An exposed β-strand edge poses a particular chemical problem: its backbone offers hydrogen bonds in a fixed pattern, and a partner must match them while fitting its side chains among the oily and charged groups on either side. The target here, 3-aminobutyryl-CoA ammonia lyase from Candidatus Fermentithermobacillaceae, presented such an edge beside a helix. All structures and binding outcomes below were computed, and none was measured.

Target sequence: MDVTYGGGIVAGGTVVKWFGDLATELCIRYDGDEGLLAAYDLMEFKQPVHAGDYLEFTGRITGVGNRSRRIEMECHKVIVPDPDRGPTAAKVLPEPVLVARASGTVVAPKPKA

Starting minibinder, 63 residues: NRLQLVTLYKVVPDKKNGGFKLVRLVDQVFDEDDPLFEEKVREFMETARSKVESGEIKVIDEN

Structure prediction before any mutation:
């Protein structure tokens, strides 16, 4: 694995944390409850993420059970630093680049009887 | 109804804890059952990217 922390590369574990945060927010918006993230069945890192990148996260509830929510999430890189124009310059990529995706299951709160 | 949450962030150093964190720029929730769902998502994200590019949205890391 050629992932390094030198040069401003984001560790994969940090990306996993960000997906966890997204799943929680989605469950709050859907259920009014954080839920309990039970498992991922997909966690895929496709391209490196660097400091200064701009990321689009999308999260969807794709399945609803009595005590469960199925969640699918993607992360795309859409804007990158453009250091040739200056230290704060950035450019919009011609197409979003899929950098990571995840899917998993959240345990929903028990309905009242 | 199925919800989609779309968010745009910038990756910045986390000076307090080390590593990196996200600074949220915009977000929106969309209803996937809306017949205009795909058009609305596309327009939202294209507008957000354009505003970042023009400087209308500025990244301020105050935390």
């Amino acid at each position: 694995m050629d992932v390094t922390y030198g040069g401003g590369i984001v560790a994969g574990g940090t990306v996993v944390k960000w997906f966890g945060d997204l799943a929680t927010e989605l469950c709050i918006r859907y259920d009014g409850d954080e839920g309990l993230l039970a498992a991922y069945d997909l966690m895929e890192f496709k391209q490196p993420v660097h400091a200064g990148d701009y990321l689009e996260f999308t999260g969807r509830i794709t399945g609803v059970g009595n005590r469960s929510r199925r969640i699918e999430m993607e992360c795309h890189k859409v804007i990158v630093p453009d250091p040739d124009r200056g230290p704060t310059a950035a450019k919009v990529l011609p197409e979003p680049v899929l950098v990571a995706r995840a899917s998993g299951t959240v345990v929903a709160p028990k309905p009242k009887a | 109804n199925r919800l989609q949450l779309v968010t745009l962030y910038k990756v910045v150093p986390d000076k307090k804890n080390g590593g990196f964190k996200l600074v949220r720029l915009v977000d929106q929730v969309f209803d996937e059952d809306d017949p205009l769902f795909e058009e609305k998502v596309r327009e939202f994200m294209e507008t957000a990217r354009s505003k970042v590019e023009s400087g209308e949205i500025k990244v301020i890391d105050e935390n």

The binder's first strand paired with the target's backbone from Gly52 to Ile61. Its second strand reached target Trp18, Glu25 and Arg29, while its helix lay against target Tyr54, Glu56 and Val92. Every replacement was made in the binder, on the running best, initially this starting design.

## Round 1: L22W

L22W left predicted binding about the same and was not kept. On the binder's second strand, tryptophan touched target Trp18 and Phe57 just as leucine had, so the larger ring found no new partner.

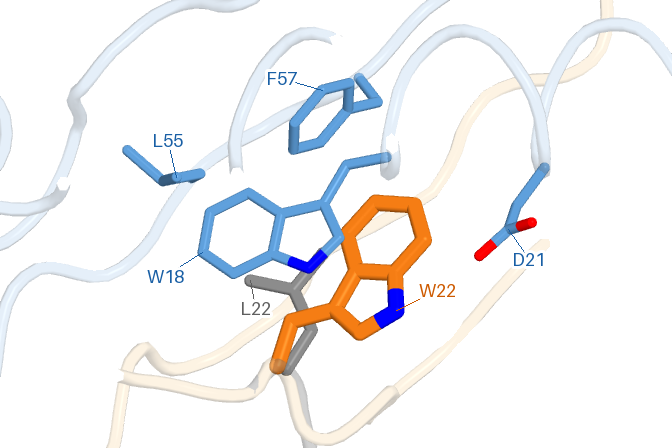
L22W beside target Trp18 and Phe57, with the old side chain gray, the new one orange and target residues blue. The close-ups each come from a single predicted structure, whose polar contacts are dashed; the text goes by what most predictions agree on, which may be fewer bonds.

## Round 2: T7I and F20Y

Together, T7I and F20Y outperformed the start in silico and became the running best. Binder position 7 kept its backbone hydrogen bond to target Phe57, and Tyr20, like phenylalanine, rested against target Gly8, Val10, Trp18 and Ala51. These unchanged contacts did not explain the gain, and neither replacement was tested alone.

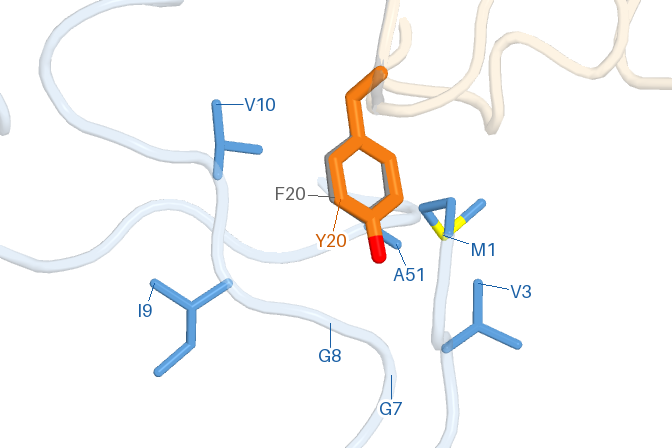
F20Y with target Gly8, Ile9, Val10 and Ala51.

## Round 3: E39K

E39K was predicted to be harmless but no help, and was dropped. It reversed a charge on the binder's helix, where neither side chain had a lasting contact with the target.

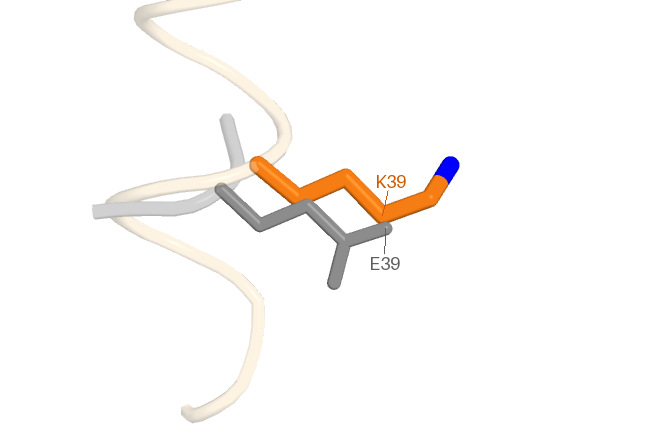
E39K, with no target residue near enough to draw.

## Round 4: Y20L and R49Y

Predicted binding was essentially unchanged by Y20L with R49Y, so the running best stood. Binder Leu20 still reached target Val10 and Ala51 but lost Gly8 and Trp18. On the binder's helix, Tyr49 traded arginine's salt bridge to target Glu56 for a hydrogen bond and stayed against target Val78 and Val92.

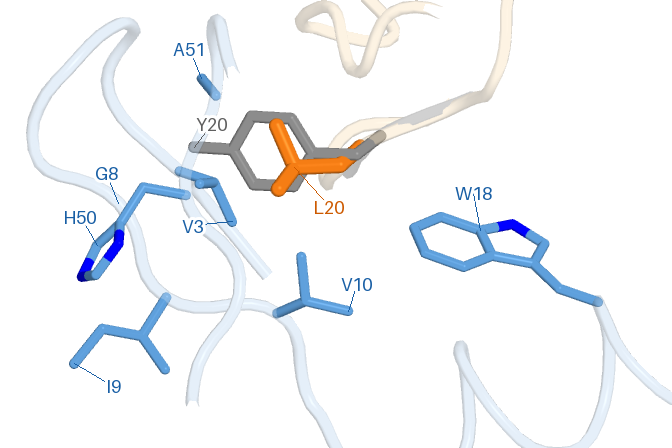
Y20L among target Gly8, Val10, Trp18 and Ala51.

## Round 5: R2H

R2H made little difference in silico and was set aside. Near the binder's N-terminus, arginine had only grazed target Ile61 and Thr62. Histidine settled against Thr62, apparently too peripheral a contact to matter.

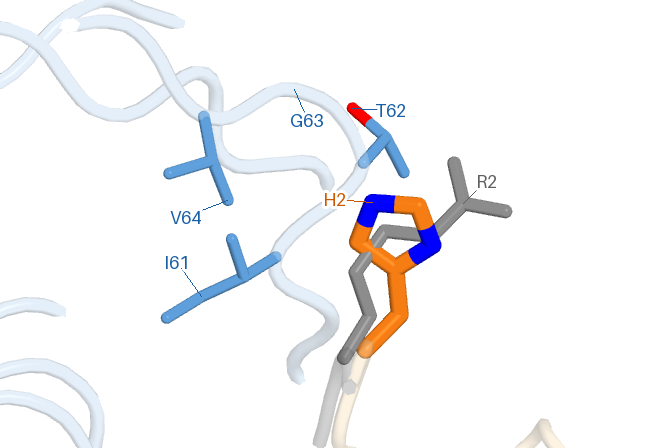
R2H near target Ile61 and Thr62.

## Round 6: R24F

R24F was expected to hurt and was discarded. Binder Arg24, on the second strand, had formed a salt bridge with target Glu25, despite lying near the positive target Arg29. Phenylalanine held no lasting contact, and binder Asp27 now sat near the similarly negative Glu25. Losing the positive charge probably upset this cluster.

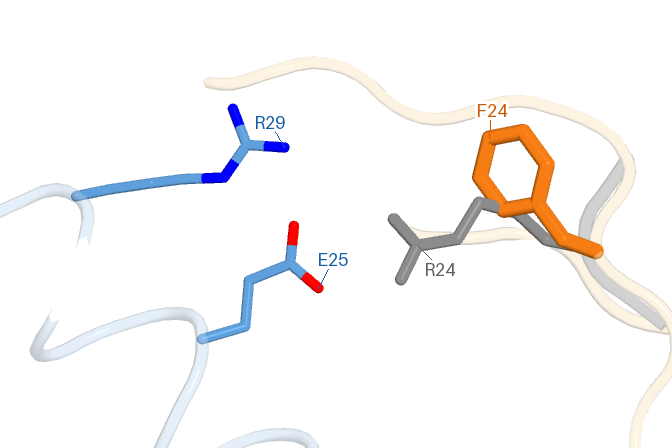
R24F with target Glu25 and Arg29.

## Round 7: L5M and V52L

Predicted binding was much weaker with L5M and V52L, and neither was kept. On the binder's first strand, Met5 retained target Glu25 and Arg29 but lost leucine's contacts with target Leu22 and Leu26. On the binder's helix, Leu52 kept target Tyr54 but lost Ile79. Both gave up hydrophobic contact, so the cost could not be assigned to either.

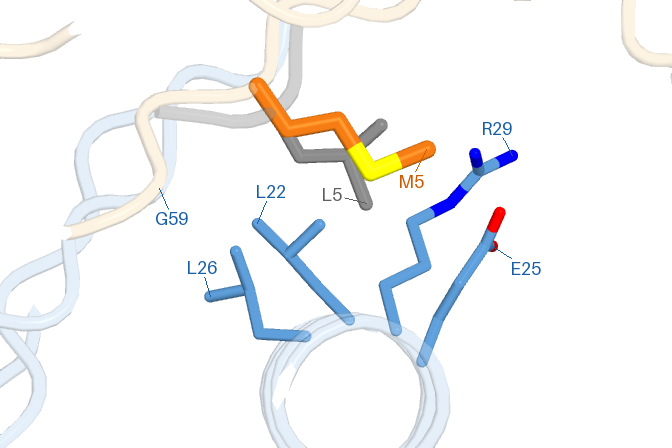
L5M against target Leu22, Glu25, Leu26 and Arg29.

## Round 8: R2K and M45I

R2K with M45I underperformed in silico and went no further. Binder Lys2 lost arginine's faint touch on target Ile61 and Thr62, while Ile45 met target Glu56 as methionine had. A β-branched residue may have suited the binder's helix less well, but the contacts gave no clear cause.

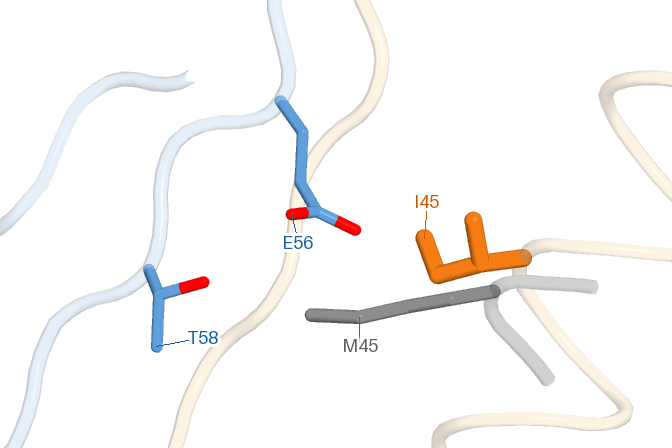
M45I beside target Glu56 and Thr58.

## Round 9: L5E

L5E left predicted binding roughly level and was not adopted. Binder Glu5 kept the backbone hydrogen bond to target Gly59, lost target Leu22 and Leu26, and gained a salt bridge to target Arg29, though close to the negative Glu25. The bridge may have offset the lost packing, compensation that methionine could not offer.

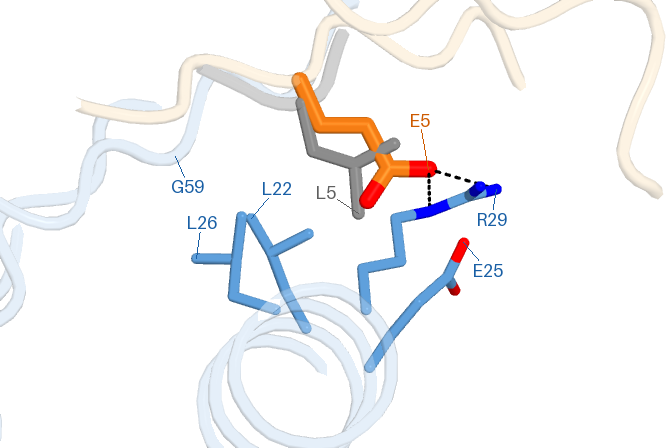
L5E among target Leu22, Glu25, Leu26 and Arg29.

## Round 10: L8I and Y20L

The pair L8I and Y20L was predicted to be harmful, leaving the running best in place. On the binder's first strand, Ile8 leaned on target Glu56, which leucine had only brushed. Binder Leu20 again lost target Gly8 and Trp18, this time picking up Thr4. Since Y20L was tolerated alongside R49Y, its effect may have depended on the accompanying replacement, or L8I carried the cost.

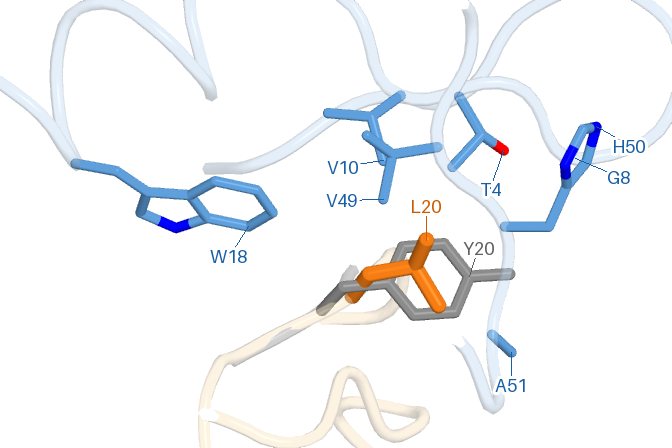
Y20L near target Thr4, Gly8, Val10, Trp18 and Ala51.

## Round 11: G18S

G18S had no appreciable predicted effect and was not retained. Neither glycine nor serine at this spot on the binder's second strand engaged the target steadily.

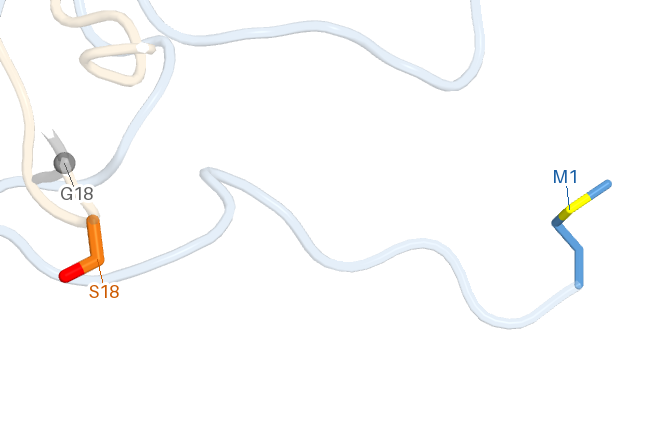
G18S near target Met1.

## Round 12: I7Y

I7Y reduced predicted binding and was rejected. Binder Tyr7 kept the backbone bond to target Phe57, added contact with target Leu22 and hydrogen-bonded to target Glu25 and Arg29. However, binder Asp27 lost its salt bridge to Arg29, and binder Leu3 lost target Tyr30. The bulky ring seems to have disrupted more than it contributed.

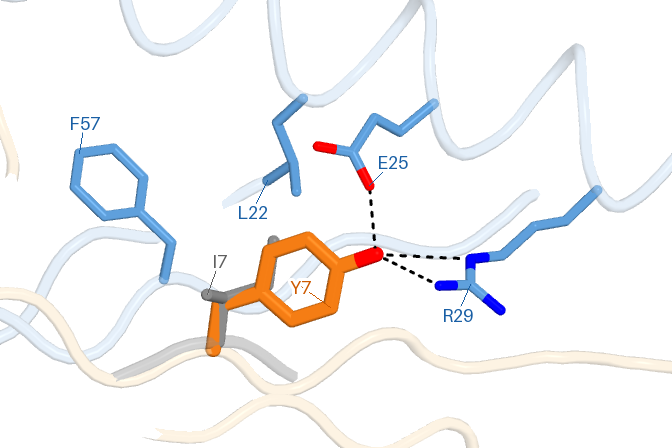
I7Y with target Leu22, Glu25, Arg29 and Phe57.

## Round 13: I7F and Y9I

I7F with Y9I underperformed by a wide margin in silico, and both were dropped. Backbone pairing survived, binder Phe7 gained side-chain contacts with target Leu22, Glu25 and Phe57, and binder Ile9 added target Trp18 while staying against Phe57. These gains did not explain the decline. A ring at position 7 may again have fitted poorly, though removing Tyr9 could also have mattered.

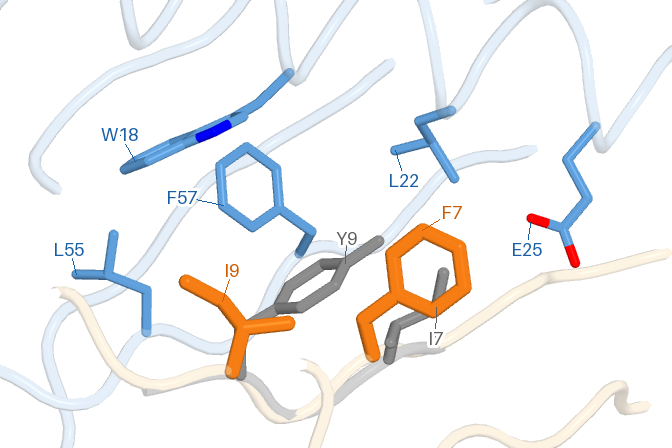
I7F and Y9I with target Trp18, Leu22, Glu25 and Phe57.

## Round 14: V11Y and K21W

V11Y and K21W together were expected to hurt and were not carried forward. Binder Tyr11 kept its backbone bonds but exchanged valine's packing against target Asp53 and Leu55 for Asp2 and Val10. Binder position 21 stayed marginal, skimming target Asp2 instead of Trp18. Binder Tyr20 lost target Gly8 and Val10, suggesting competition between the tyrosines.

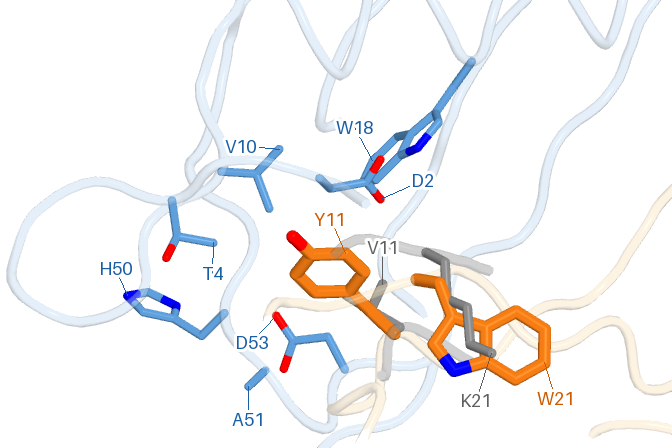
V11Y and K21W near target Asp2, Val10, Trp18 and Ala51.

## Round 15: Q4H and E32M

With Q4H and E32M, predicted binding hardly moved, and the running best stayed. Binder His4 had only a glancing contact with target Arg60, where glutamine had rested. In a binder loop, Met32 still touched Arg60 but could not form glutamate's salt bridge, which therefore looked dispensable.

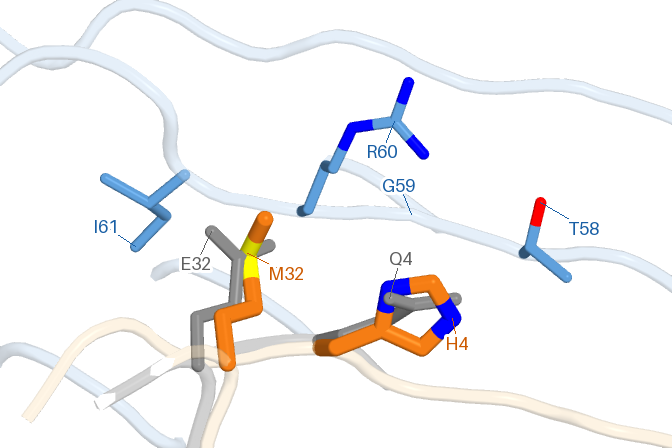
Q4H and E32M around target Thr58 and Arg60.

## Round 16: Y9F and V52F

Y9F with V52F sharply reduced predicted binding and was discarded. Binder Phe9 kept target Leu55 and Phe57 as partners, and binder Phe52 kept target Tyr54 and Ile79. As in round 7, enlarging Val52 coincided with binder Arg49 losing target Val78, hinting at crowding. Yet both pairs that removed binder Tyr9 also fared poorly, so the cause remained open.

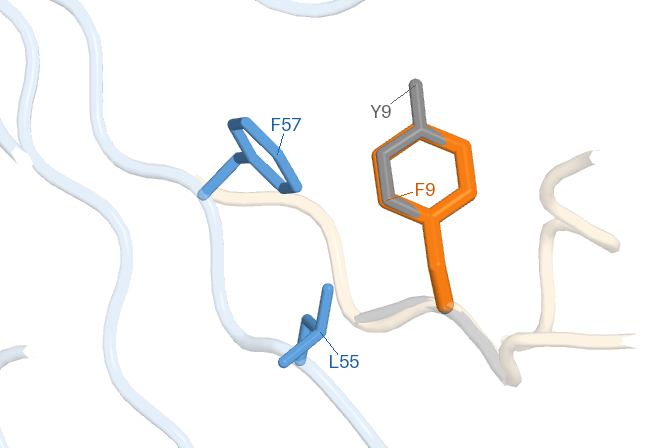
Y9F beside target Leu55 and Phe57.

## Round 17: L3P and R24A

L3P and R24A were predicted to be very harmful as a pair, and neither was kept. Binder Pro3 still touched target Tyr30, but proline has no amide hydrogen, and the backbone bond to target Ile61 disappeared. Binder Ala24 lost the salt bridge to target Glu25, and binder Asp27 lost its own to target Arg29. Fraying of the strand and loss of charge pairing may both have contributed.

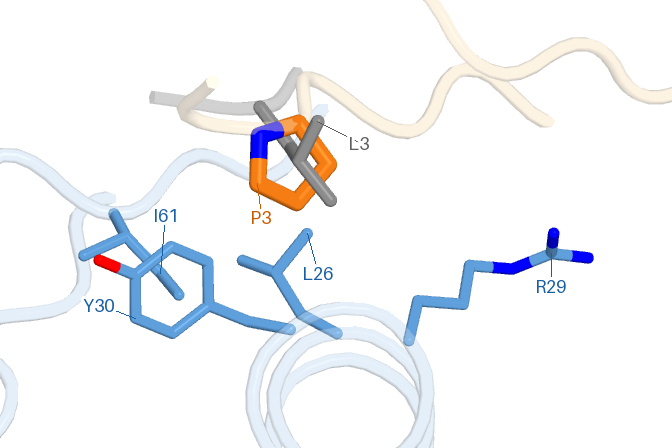
L3P with target Leu26, Tyr30 and Ile61.

## Round 18: R49Q

Predicted binding was about unchanged after R49Q, which was not adopted. Binder Gln49 gave up the salt bridge to target Glu56, kept target Val78 and Val92, and added Ile79. As with tyrosine, preserving the packing appeared sufficient without the charge.

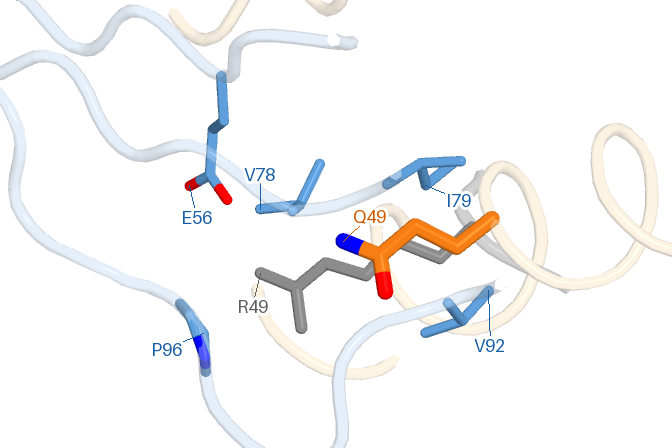
R49Q among target Glu56, Val78, Ile79 and Val92.

## Round 19: M45Q

M45Q improved predicted binding and became the running best. Methionine on the binder's helix had merely lain against target Glu56, whereas glutamine also hydrogen-bonded to it. An amide likely suited that carboxylate better than methionine or isoleucine did. Binder Glu53 also gained a hydrogen bond to the backbone of target Val92.

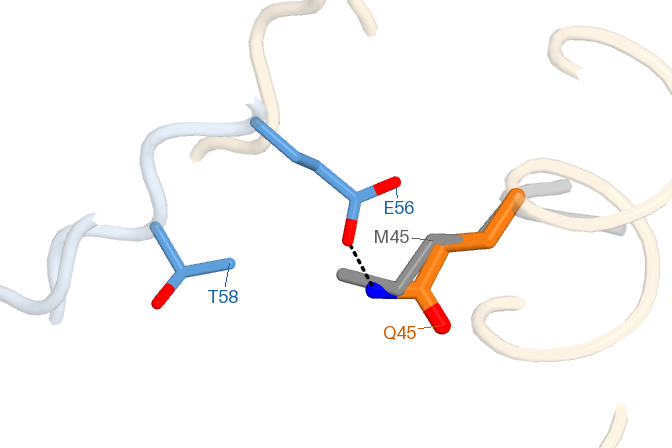
M45Q next to target Glu56 and Thr58.

## What the predictions favored

The best design overall carried T7I, F20Y and M45Q, and its predicted binding was much stronger than the start's.

Final sequence: NRLQLVILYKVVPDKKNGGYKLVRLVDQVFDEDDPLFEEKVREFQETARSKVESGEIKVIDEN

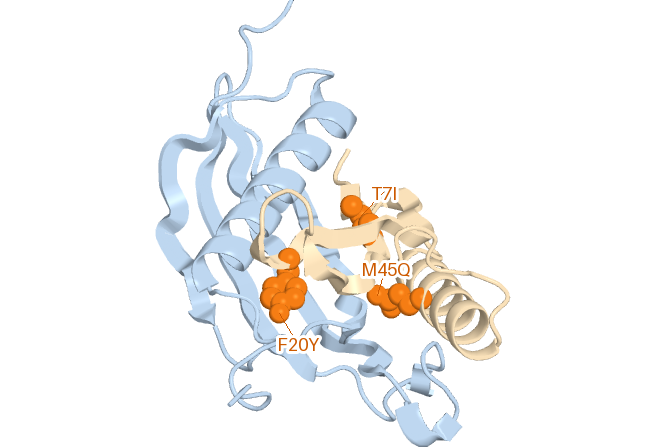
The final complex, with the target pale blue, the binder pale orange and side chains that differ from the start as orange spheres.

The predictions favored a binder whose positions 3, 5, 7, 9 and 11 paired with the target's strand edge. They favored compact isoleucine over an aromatic ring at binder position 7, together with tyrosine at 20 against target Val10, Trp18 and Ala51. Among the polar contacts, they favored binder Arg24 facing target Glu25 and a hydrogen-bonding Gln45 facing target Glu56.

Binder position 5 accepted leucine or glutamate, and position 49 accepted several side chains that covered target Val78 and Val92. On evidence from paired replacements only, the predictions favored keeping binder Tyr9 against target Phe57, Val11 against target Trp18 and Leu55, and Val52 against target Tyr54 and Ile79. The changes to avoid were proline in the pairing strand, extra bulk at binder positions 7, 11 and 52, and loss of the positive charge at 24.